Designing an antibody Fv against NEQ431

The target is UPF0215 protein NEQ431 from Nanoarchaeum equitans: MKKFARFIGIDDGYFVRNVHKKTKLIGAITKHTILDGVLSREITIDGDDVSEKIIDMIKNSNHYYQIRGIILYGITFAGFNIADVELIYKNLGLPIIIVMERPPKDIFYKAIEKYKPNGIELIKKAGPIYKTKTPFGYTYYQVYGIDKDTASNIINNLAIVSKIPEPARVAHMIARGVTKGDSSKPRAGGDSNPGPAG

The starting Fv, numbered sequentially along each chain: VH: QVQLQESGPGLVKPSETLSLTCTVSGGSISDYYVHWVRQAPGKGLEWLGVIYYSGSTDYNTPFTSRLTISVDTSKNQFSLKLSSVTAADTAVYYCARDEYTVTYGSGYTYEGYFDYWGQGTLVTVSS VL: EIVLTQSPDFQSVTPKEKVTITCRASQSIGSYIHWYQQKPDQSPKLLIKYASESFSGIPSRFSGSGSGTDFTLTINSLEAEDAATYYCQQSNYWPYTFGQGTKLEIK

In silico complex, binder last:
Amino acid sequence: MKKFARFIGIDDGYFVRNVHKKTKLIGAITKHTILDGVLSREITIDGDDVSEKIIDMIKNSNHYYQIRGIILYGITFAGFNIADVELIYKNLGLPIIIVMERPPKDIFYKAIEKYKPNGIELIKKAGPIYKTKTPFGYTYYQVYGIDKDTASNIINNLAIVSKIPEPARVAHMIARGVTKGDSSKPRAGGDSNPGPAG
Amino acid sequence: QVQLQESGPGLVKPSETLSLTCTVSGGSISDYYVHWVRQAPGKGLEWLGVIYYSGSTDYNTPFTSRLTISVDTSKNQFSLKLSSVTAADTAVYYCARDEYTVTYGSGYTYEGYFDYWGQGTLVTVSS
Amino acid sequence: EIVLTQSPDFQSVTPKEKVTITCRASQSIGSYIHWYQQKPDQSPKLLIKYASESFSGIPSRFSGSGSGTDFTLTINSLEAEDAATYYCQQSNYWPYTFGQGTKLEIK
């Protein structure tokens, strides 16, 4: 376990389907849990470009050779733009951890079959979903190019204010901030529990 | 505050089309999904279907041939049409909000629980 | 489709007692179950989401537990205003389905 390694968290921004054509893709680079850099690209809503944008964003950054792993906030971005973890790993040589607050519903798989059938193979490449207990609840994750126990340790080392590791949490906040103008509030109604630092 | 209000005729003749409107106030319809749920007198709740902002729909299996759910984004309105009705379609009809979530987990875009409901409207199918 | 079976169908209860309502799914639905309260001539009101997460503004006497196929709604100290019908609802599969309901009355 590398306690001071750099990780990049990846998430997309706010969008409205059939109104917006693109949204932001944000990479948040942390040294341990301290923000060290921010990268951005645009991706196509329901498109096929997220994997190439992740590769380009990381490979052309000043941080590439210092990053030790990629933390994806889910496998889908901007709707049904689905990350190809095999392609990303082949091009960057970096282990990938996909984090989720909850496992996908059956409804999600049915929607992919109906609206993005070519995405089924990409989802299969991400492998089984594991869970790990954090001080903030269970985090669900998938791995590529790294074993599940090492990934569990990384998640727990980086989850300091919520069950979502800081790189992905900060990427989410930045993505919403730049696309919706305010990262501070989810929608009205039932929210996920905040982390203990909140 | 977000509010949902069902409206439409309370009496519909057998074999005709039941037509209802759900009007949303206090928020943009692009921020959530509207479902239709009904409750026959003295019976439990039955999910009918959902419409996404895109206009795509998912319907409960028994209704796929009779049900049309649509959206008019310029009026913040959702509509339900149920054709070829019988006495079995007599119920209180609700529209209900499913909260929109863009970026969590596997990329699905709704929570799956109904945090706001309309007050409901009784539709009676009788000659 | 997923059948949700609640137990009991009906219960007459005394104030301040603990009440337990169960919901059993015909196959695993993870933690994708939600609980509603419905009083006569009113719309359902969300109590618990995702099996155990209390919705905003819901009294702490309401709690939920379970995962997979077996779920429980608990009212730890019943109040008179809790007389209502309670429904579980799953959201893991289309179509969404509801349990048949559990009616609570006050003695």

All structures and outcomes here are computed predictions, and none has been confirmed by experiment.

1. Problem: How do heavy-chain Y104→W and light-chain N92→D and Y93→S together affect recognition? Y104 rests against target H172 and Y93 against target D106, while N92 touches target K105 and hydrogen-bonds to the backbone of D106 and I107. Solution: Predicted recognition suffers badly, so the starting design remains the running best. The mutant cannot be placed reliably on the target, leaving no trustworthy contacts to show which edit is responsible.

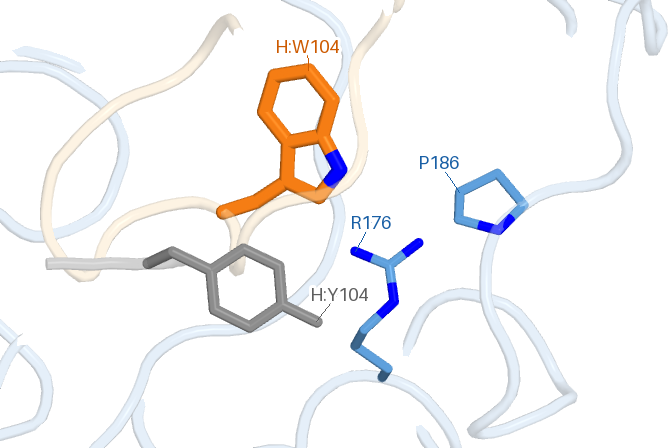
Heavy-chain Y104→W near target R176 and P186, with the old binder overlaid on the new pose (old side chain gray, new one orange, target residues blue). These views use one predicted model apiece and draw its polar contacts as dashes; the text goes by what most predictions agree on, which may be fewer bonds.

2. Problem: Assume light-chain N92→D and Y93→S come instead with heavy-chain S106→H, at a serine whose backbone hydrogen-bonds to target T76. Is binding predicted to drop? Solution: Yes, it is predicted to drop, and the edits are discarded. In a different pose, H106 hydrogen-bonds to target D11 and S93 to target D106. D92 keeps the backbone pairing but loses the asparagine's contacts with target K105 and D106. Aspartate lacks asparagine's hydrogen-bond donor, which may contribute, though no edit is isolated.

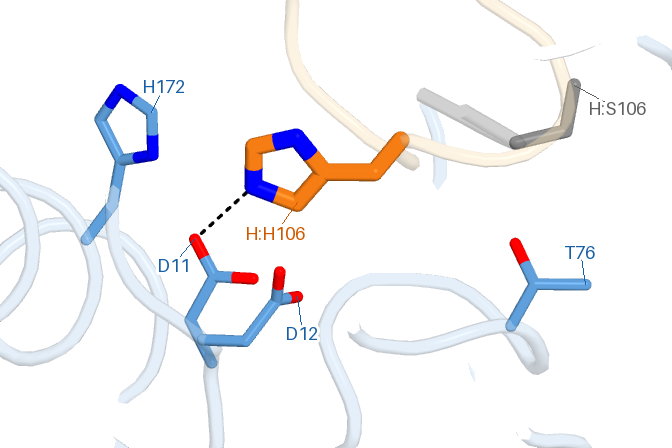
Heavy-chain S106→H with target D11, D12, T76 and H172, the old binder overlaid on the new pose.

3. Problem: Heavy-chain G107 also hydrogen-bonds to target T76 through its backbone. Does G107→D, again with light-chain N92→D and Y93→S, sacrifice predicted binding strength? Solution: Yes, predicted strength falls sharply, and the starting design stays. No dependable pose emerges. The loop may need glycine's small size or flexibility, but the light-chain edits could also be responsible.

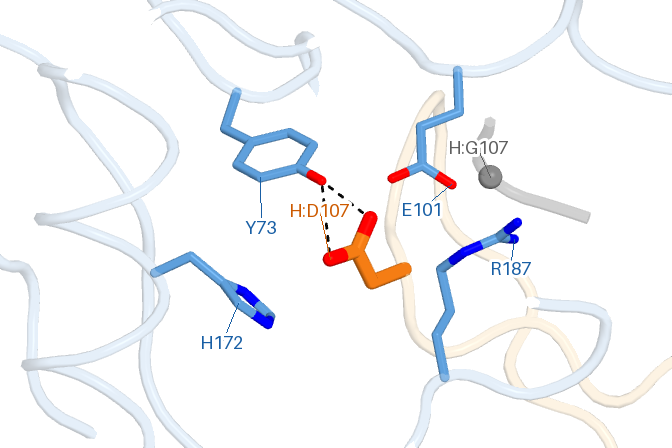
Heavy-chain G107→D with target Y73, E101, H172 and R187, the old binder overlaid on the new pose.

4. Problem: Consider heavy-chain E99→L, at a CDR-H3 residue that only grazes target R187 and A188. Worth it? Solution: Probably, yes. A gain in binding is predicted, and this mutant becomes the running best. L99 makes no lasting target contact, and the pose shifts, losing hydrogen bonds to target N18 and T76 and a salt bridge to target K114. The contacts do not explain the gain.

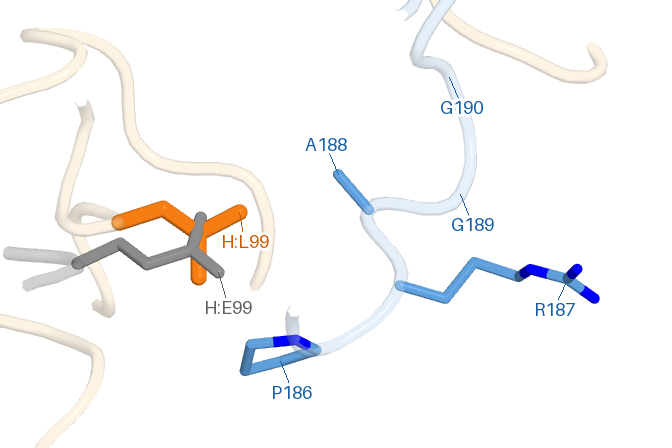
Heavy-chain E99→L beside target residues P186 through G190.

5. Problem: What do heavy-chain E111→L and light-chain Y50→D and N92→W do to recognition? The E111 backbone hydrogen-bonds to target K105, Y50 lies against target R102, and N92 holds target K105 through I107. Solution: Recognition is predicted to suffer greatly, and none of the edits is kept. Without a credible pose, the cause is unclear. One possibility is that bulky tryptophan fits poorly where asparagine meets the target backbone.

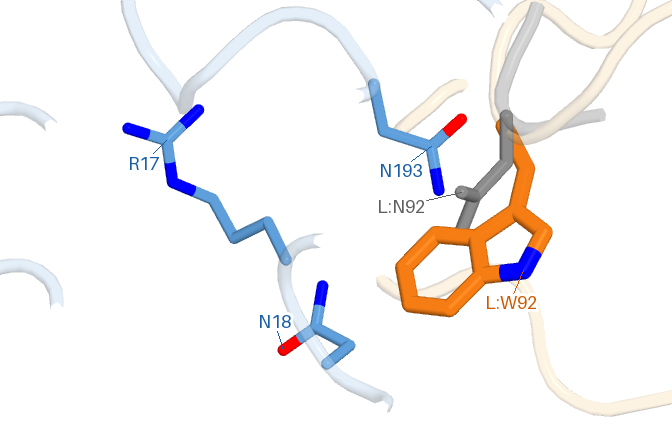
Light-chain N92→W with target R17, N18 and N193, the old binder overlaid on the new pose.

6. Problem: Suppose heavy-chain S56→D is introduced in CDR-H2, where the serine has no stable target contact in the running best. Is binding predicted to drop? Solution: No, it is predicted to stay level, and the running best stands. D56 finds no steady partner either, which may be why the charge matters little. Hydrogen bonds appear elsewhere, to target Y14 and R187, without evident benefit.

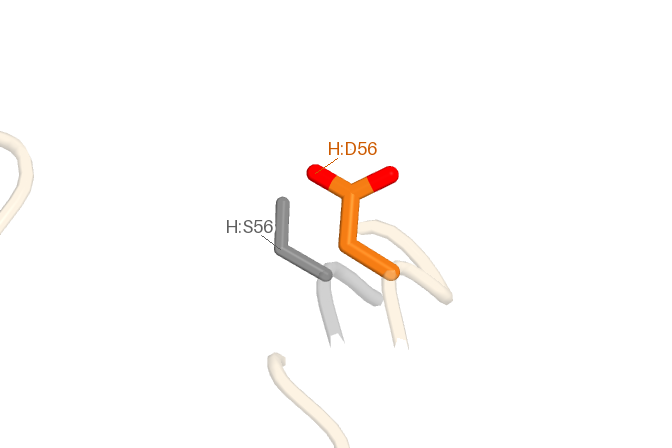
Heavy-chain S56→D, with no target residue near enough to draw.

7. Problem: Light-chain G30, in CDR-L1, has no consistent contact with the target. Does G30→D cost any predicted binding strength? Solution: No, predicted strength is preserved, though the edit is not carried forward. D30 settles against target P103 as the pose shifts. Heavy-chain D58 gains a salt bridge to target K114 while heavy-chain D31 loses one to target K180, so the changes may cancel.

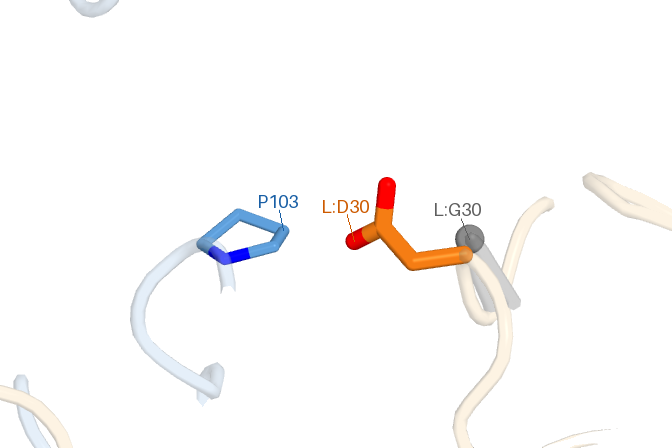
Light-chain G30→D next to target P103.

8. Problem: Take heavy-chain Y100→E, V102→K and Y108→W, all in CDR-H3. Y100 has no steady partner, V102 brushes target E101, H172 and K185, and Y108 sits against target F80, A111 and Y115. Worth trying? Solution: Probably, yes. Binding is predicted to rise, making this the running best. E100 stays unengaged, and W108 meets target R17 and F80. K102 forms salt bridges with target D11 and D12 and hydrogen-bonds to the backbone of target Y73. A long, positive side chain reaching two acids is a plausible reason, although the three edits share the credit.

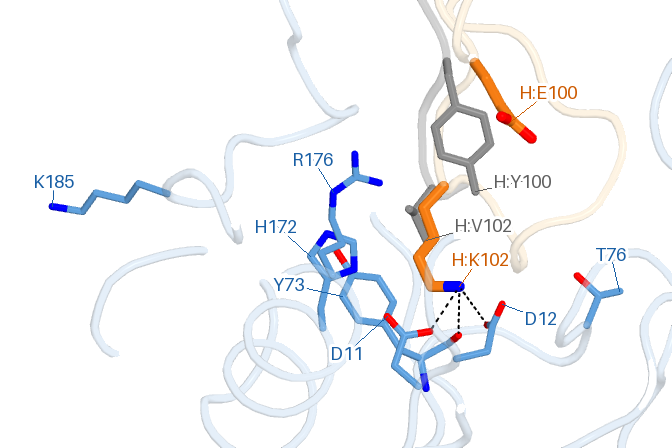
Heavy-chain V102→K and Y100→E with target D11, D12, Y73, T76, H172, R176 and K185.

9. Problem: How does recognition respond to heavy-chain S56→D, L99→E and T103→E plus light-chain Y93→S? S56 and L99 lack stable contacts, T103 leans on target R102, and Y93 on target D106. Solution: Predicted recognition looks essentially the same, so the running best is unchanged. E103 forms a salt bridge with target K105 and touches target P104 and F108, while the other new residues only skim the surface. The shifted pose gains contacts with target R17 but loses others with target Y14, V16 and K180, perhaps an even trade.

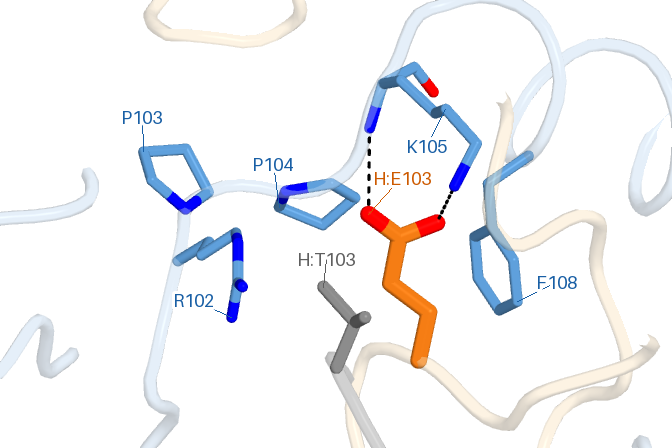
Heavy-chain T103→E with target R102, P103, P104, K105 and F108.

10. Problem: Assume heavy-chain T103→E and Y110→F are combined with light-chain Y93→S. T103 and Y93 touch target R102 and D106 respectively, while Y110 covers target I107 and makes a backbone hydrogen bond to target K105. Is binding predicted to fall? Solution: No, it is predicted to hold level, and the edits are set aside. F110 keeps both contacts, suggesting the hydroxyl is dispensable. E103 pairs with target K105, and S93 hydrogen-bonds to target D106. The pose again shifts and sheds contacts with target Y14, V16 and K180, possibly offsetting the additions.

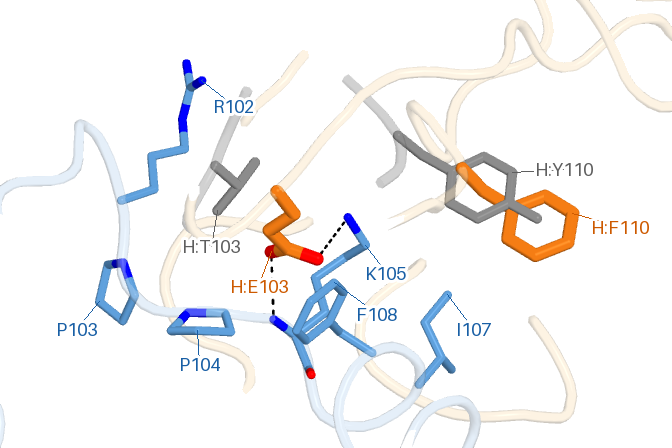
Heavy-chain T103→E and Y110→F with target R102 through K105, I107 and F108.

11. Problem: Do heavy-chain L99→E, T103→E and T109→I sacrifice predicted binding strength? Of the old residues, only T103 has a steady partner, target R102. Solution: Yes, predicted strength is lost, and the running best stays. E99 grazes target P186, E103 pairs with target R102, and I109 meets target F108. As the pose shifts, heavy-chain S106 loses hydrogen bonds to target T76 and A78. That loss, or undoing the earlier leucine edit, could account for the decline.

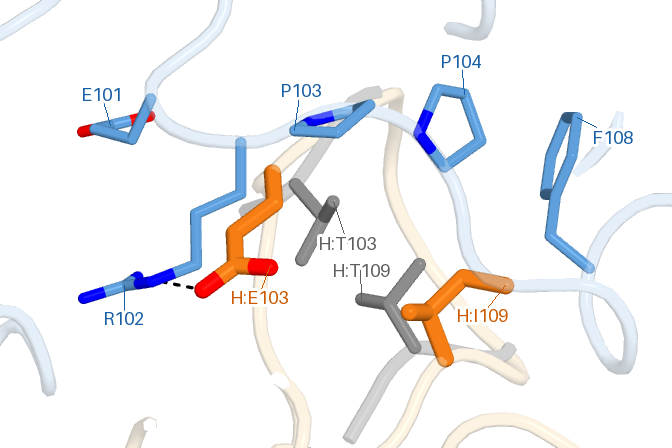
Heavy-chain T103→E and T109→I with target E101 through P104 and F108.

12. Problem: Consider heavy-chain S56→D, T103→E and Y110→F. S56 is unengaged, T103 touches target R102, and Y110 contacts target K105 and I107. Worth it? Solution: Probably, yes. Stronger binding is predicted, and all three edits enter the running best. D56 stays free, E103 forms a salt bridge with target K105, and F110 retains the tyrosine's contacts, while two backbone hydrogen bonds disappear elsewhere. Unlike mutant 10, this one adds the salt bridge while keeping its contacts with target Y14, V16 and K180. That may be the difference, but no single edit can claim the gain.

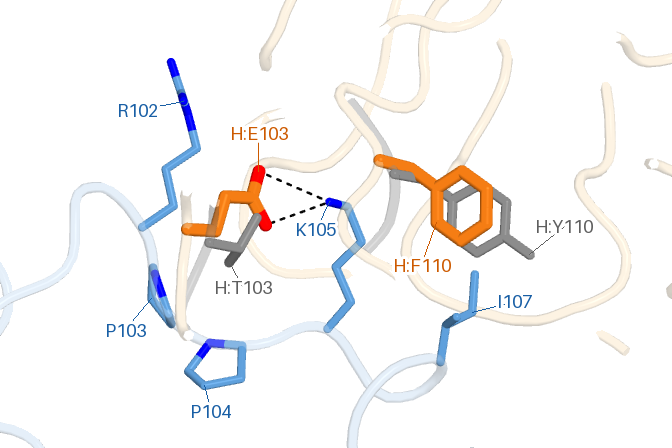
Heavy-chain T103→E and Y110→F with target R102 through K105 and I107.

13. Problem: What is the effect on recognition of heavy-chain F110→E, at a residue that covers target I107 and hydrogen-bonds to target K105 through its backbone? Solution: Predicted recognition suffers, so F110 stays. E110 keeps the backbone bond and adds a salt bridge to target K105, but gives up target I107. Nonpolar packing, which tyrosine and phenylalanine both supply, seems to be worth more here than another charge pair.

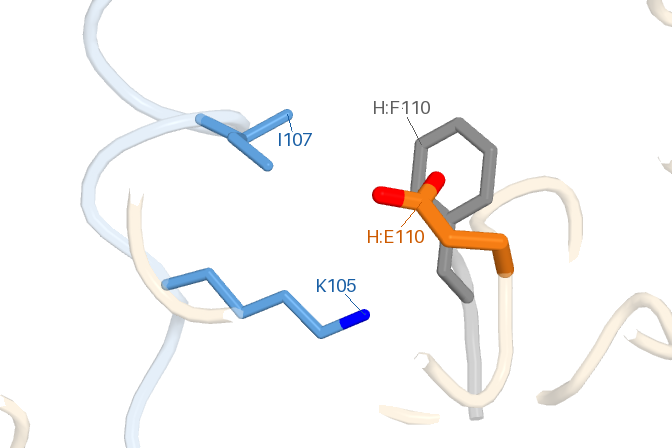
Heavy-chain F110→E with target K105 and I107.

14. Problem: Suppose light-chain Y50→M replaces the CDR-L2 ring that lies against target R102. Is binding predicted to drop? Solution: No, it is predicted to stay level, and the running best keeps Y50. M50 rests on the same arginine, although the pose shifts and heavy-chain contacts rearrange. Methionine's flexible, nonpolar side chain can apparently stand in for the ring.

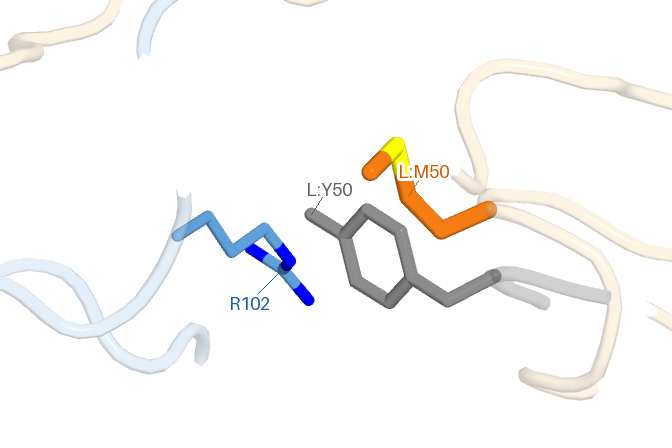
Light-chain Y50→M beside target R102.

The best design overall is mutant 12, predicted to bind far better than the start, with a confidently modelled interface. It carries heavy-chain S56→D, E99→L, Y100→E, V102→K, T103→E, Y108→W and Y110→F, and its light chain is unchanged.

Its sequence: VH: QVQLQESGPGLVKPSETLSLTCTVSGGSISDYYVHWVRQAPGKGLEWLGVIYYSGDTDYNTPFTSRLTISVDTSKNQFSLKLSSVTAADTAVYYCARDLETKEYGSGWTFEGYFDYWGQGTLVTVSS VL: EIVLTQSPDFQSVTPKEKVTITCRASQSIGSYIHWYQQKPDQSPKLLIKYASESFSGIPSRFSGSGSGTDFTLTINSLEAEDAATYYCQQSNYWPYTFGQGTKLEIK

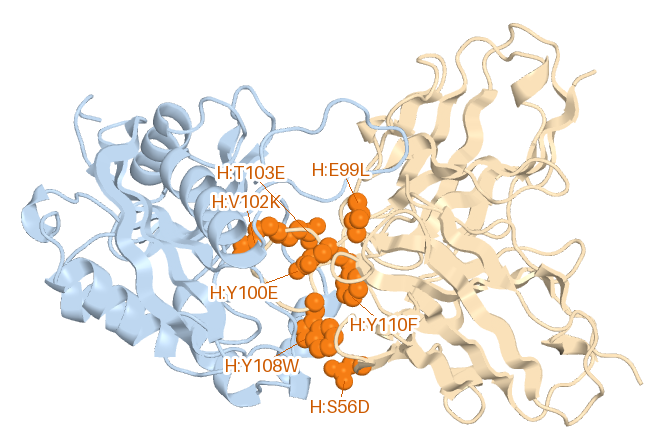
The whole final complex, with the target pale blue, the binder pale orange and side chains that differ from the start as orange spheres.

The predictions favor a CDR-H3 that combines matched charges with aromatic packing. Heavy-chain K102 offers a positive charge to target D11 and D12, and heavy-chain E103 a negative one to target K105, though each arrives alongside other edits. Heavy-chain W108 covers target F80, A111 and Y115, and a ring at heavy-chain 110 covers target I107. Heavy-chain Y104 nestles among target I75, M100, P104 and F108, while the small, polar heavy-chain S106 hydrogen-bonds to target D12, T76, A78 and G79. Leucine is favored over glutamate at heavy-chain 99, for reasons the contacts leave open.

Around this core, heavy-chain S30, D31 and Y53 hold target Y14, K180 and V16 respectively. Light-chain Y32, Y50 and E53 surround target R102, with methionine tolerated in place of Y50. Light-chain N92 bonds to the target backbone at D106 and I107, and light-chain W94 and Y96 add more rings around that isoleucine.

The predictions argue against trading the ring at heavy-chain 110 for an acid. They also suggest caution with light-chain N92 and with larger residues at heavy-chain 104, 106 and 107: every mutant with such a change fares worse, although none tests it alone. New contacts often come at the price of old ones, so the safer addition appears to be one that leaves this core in place.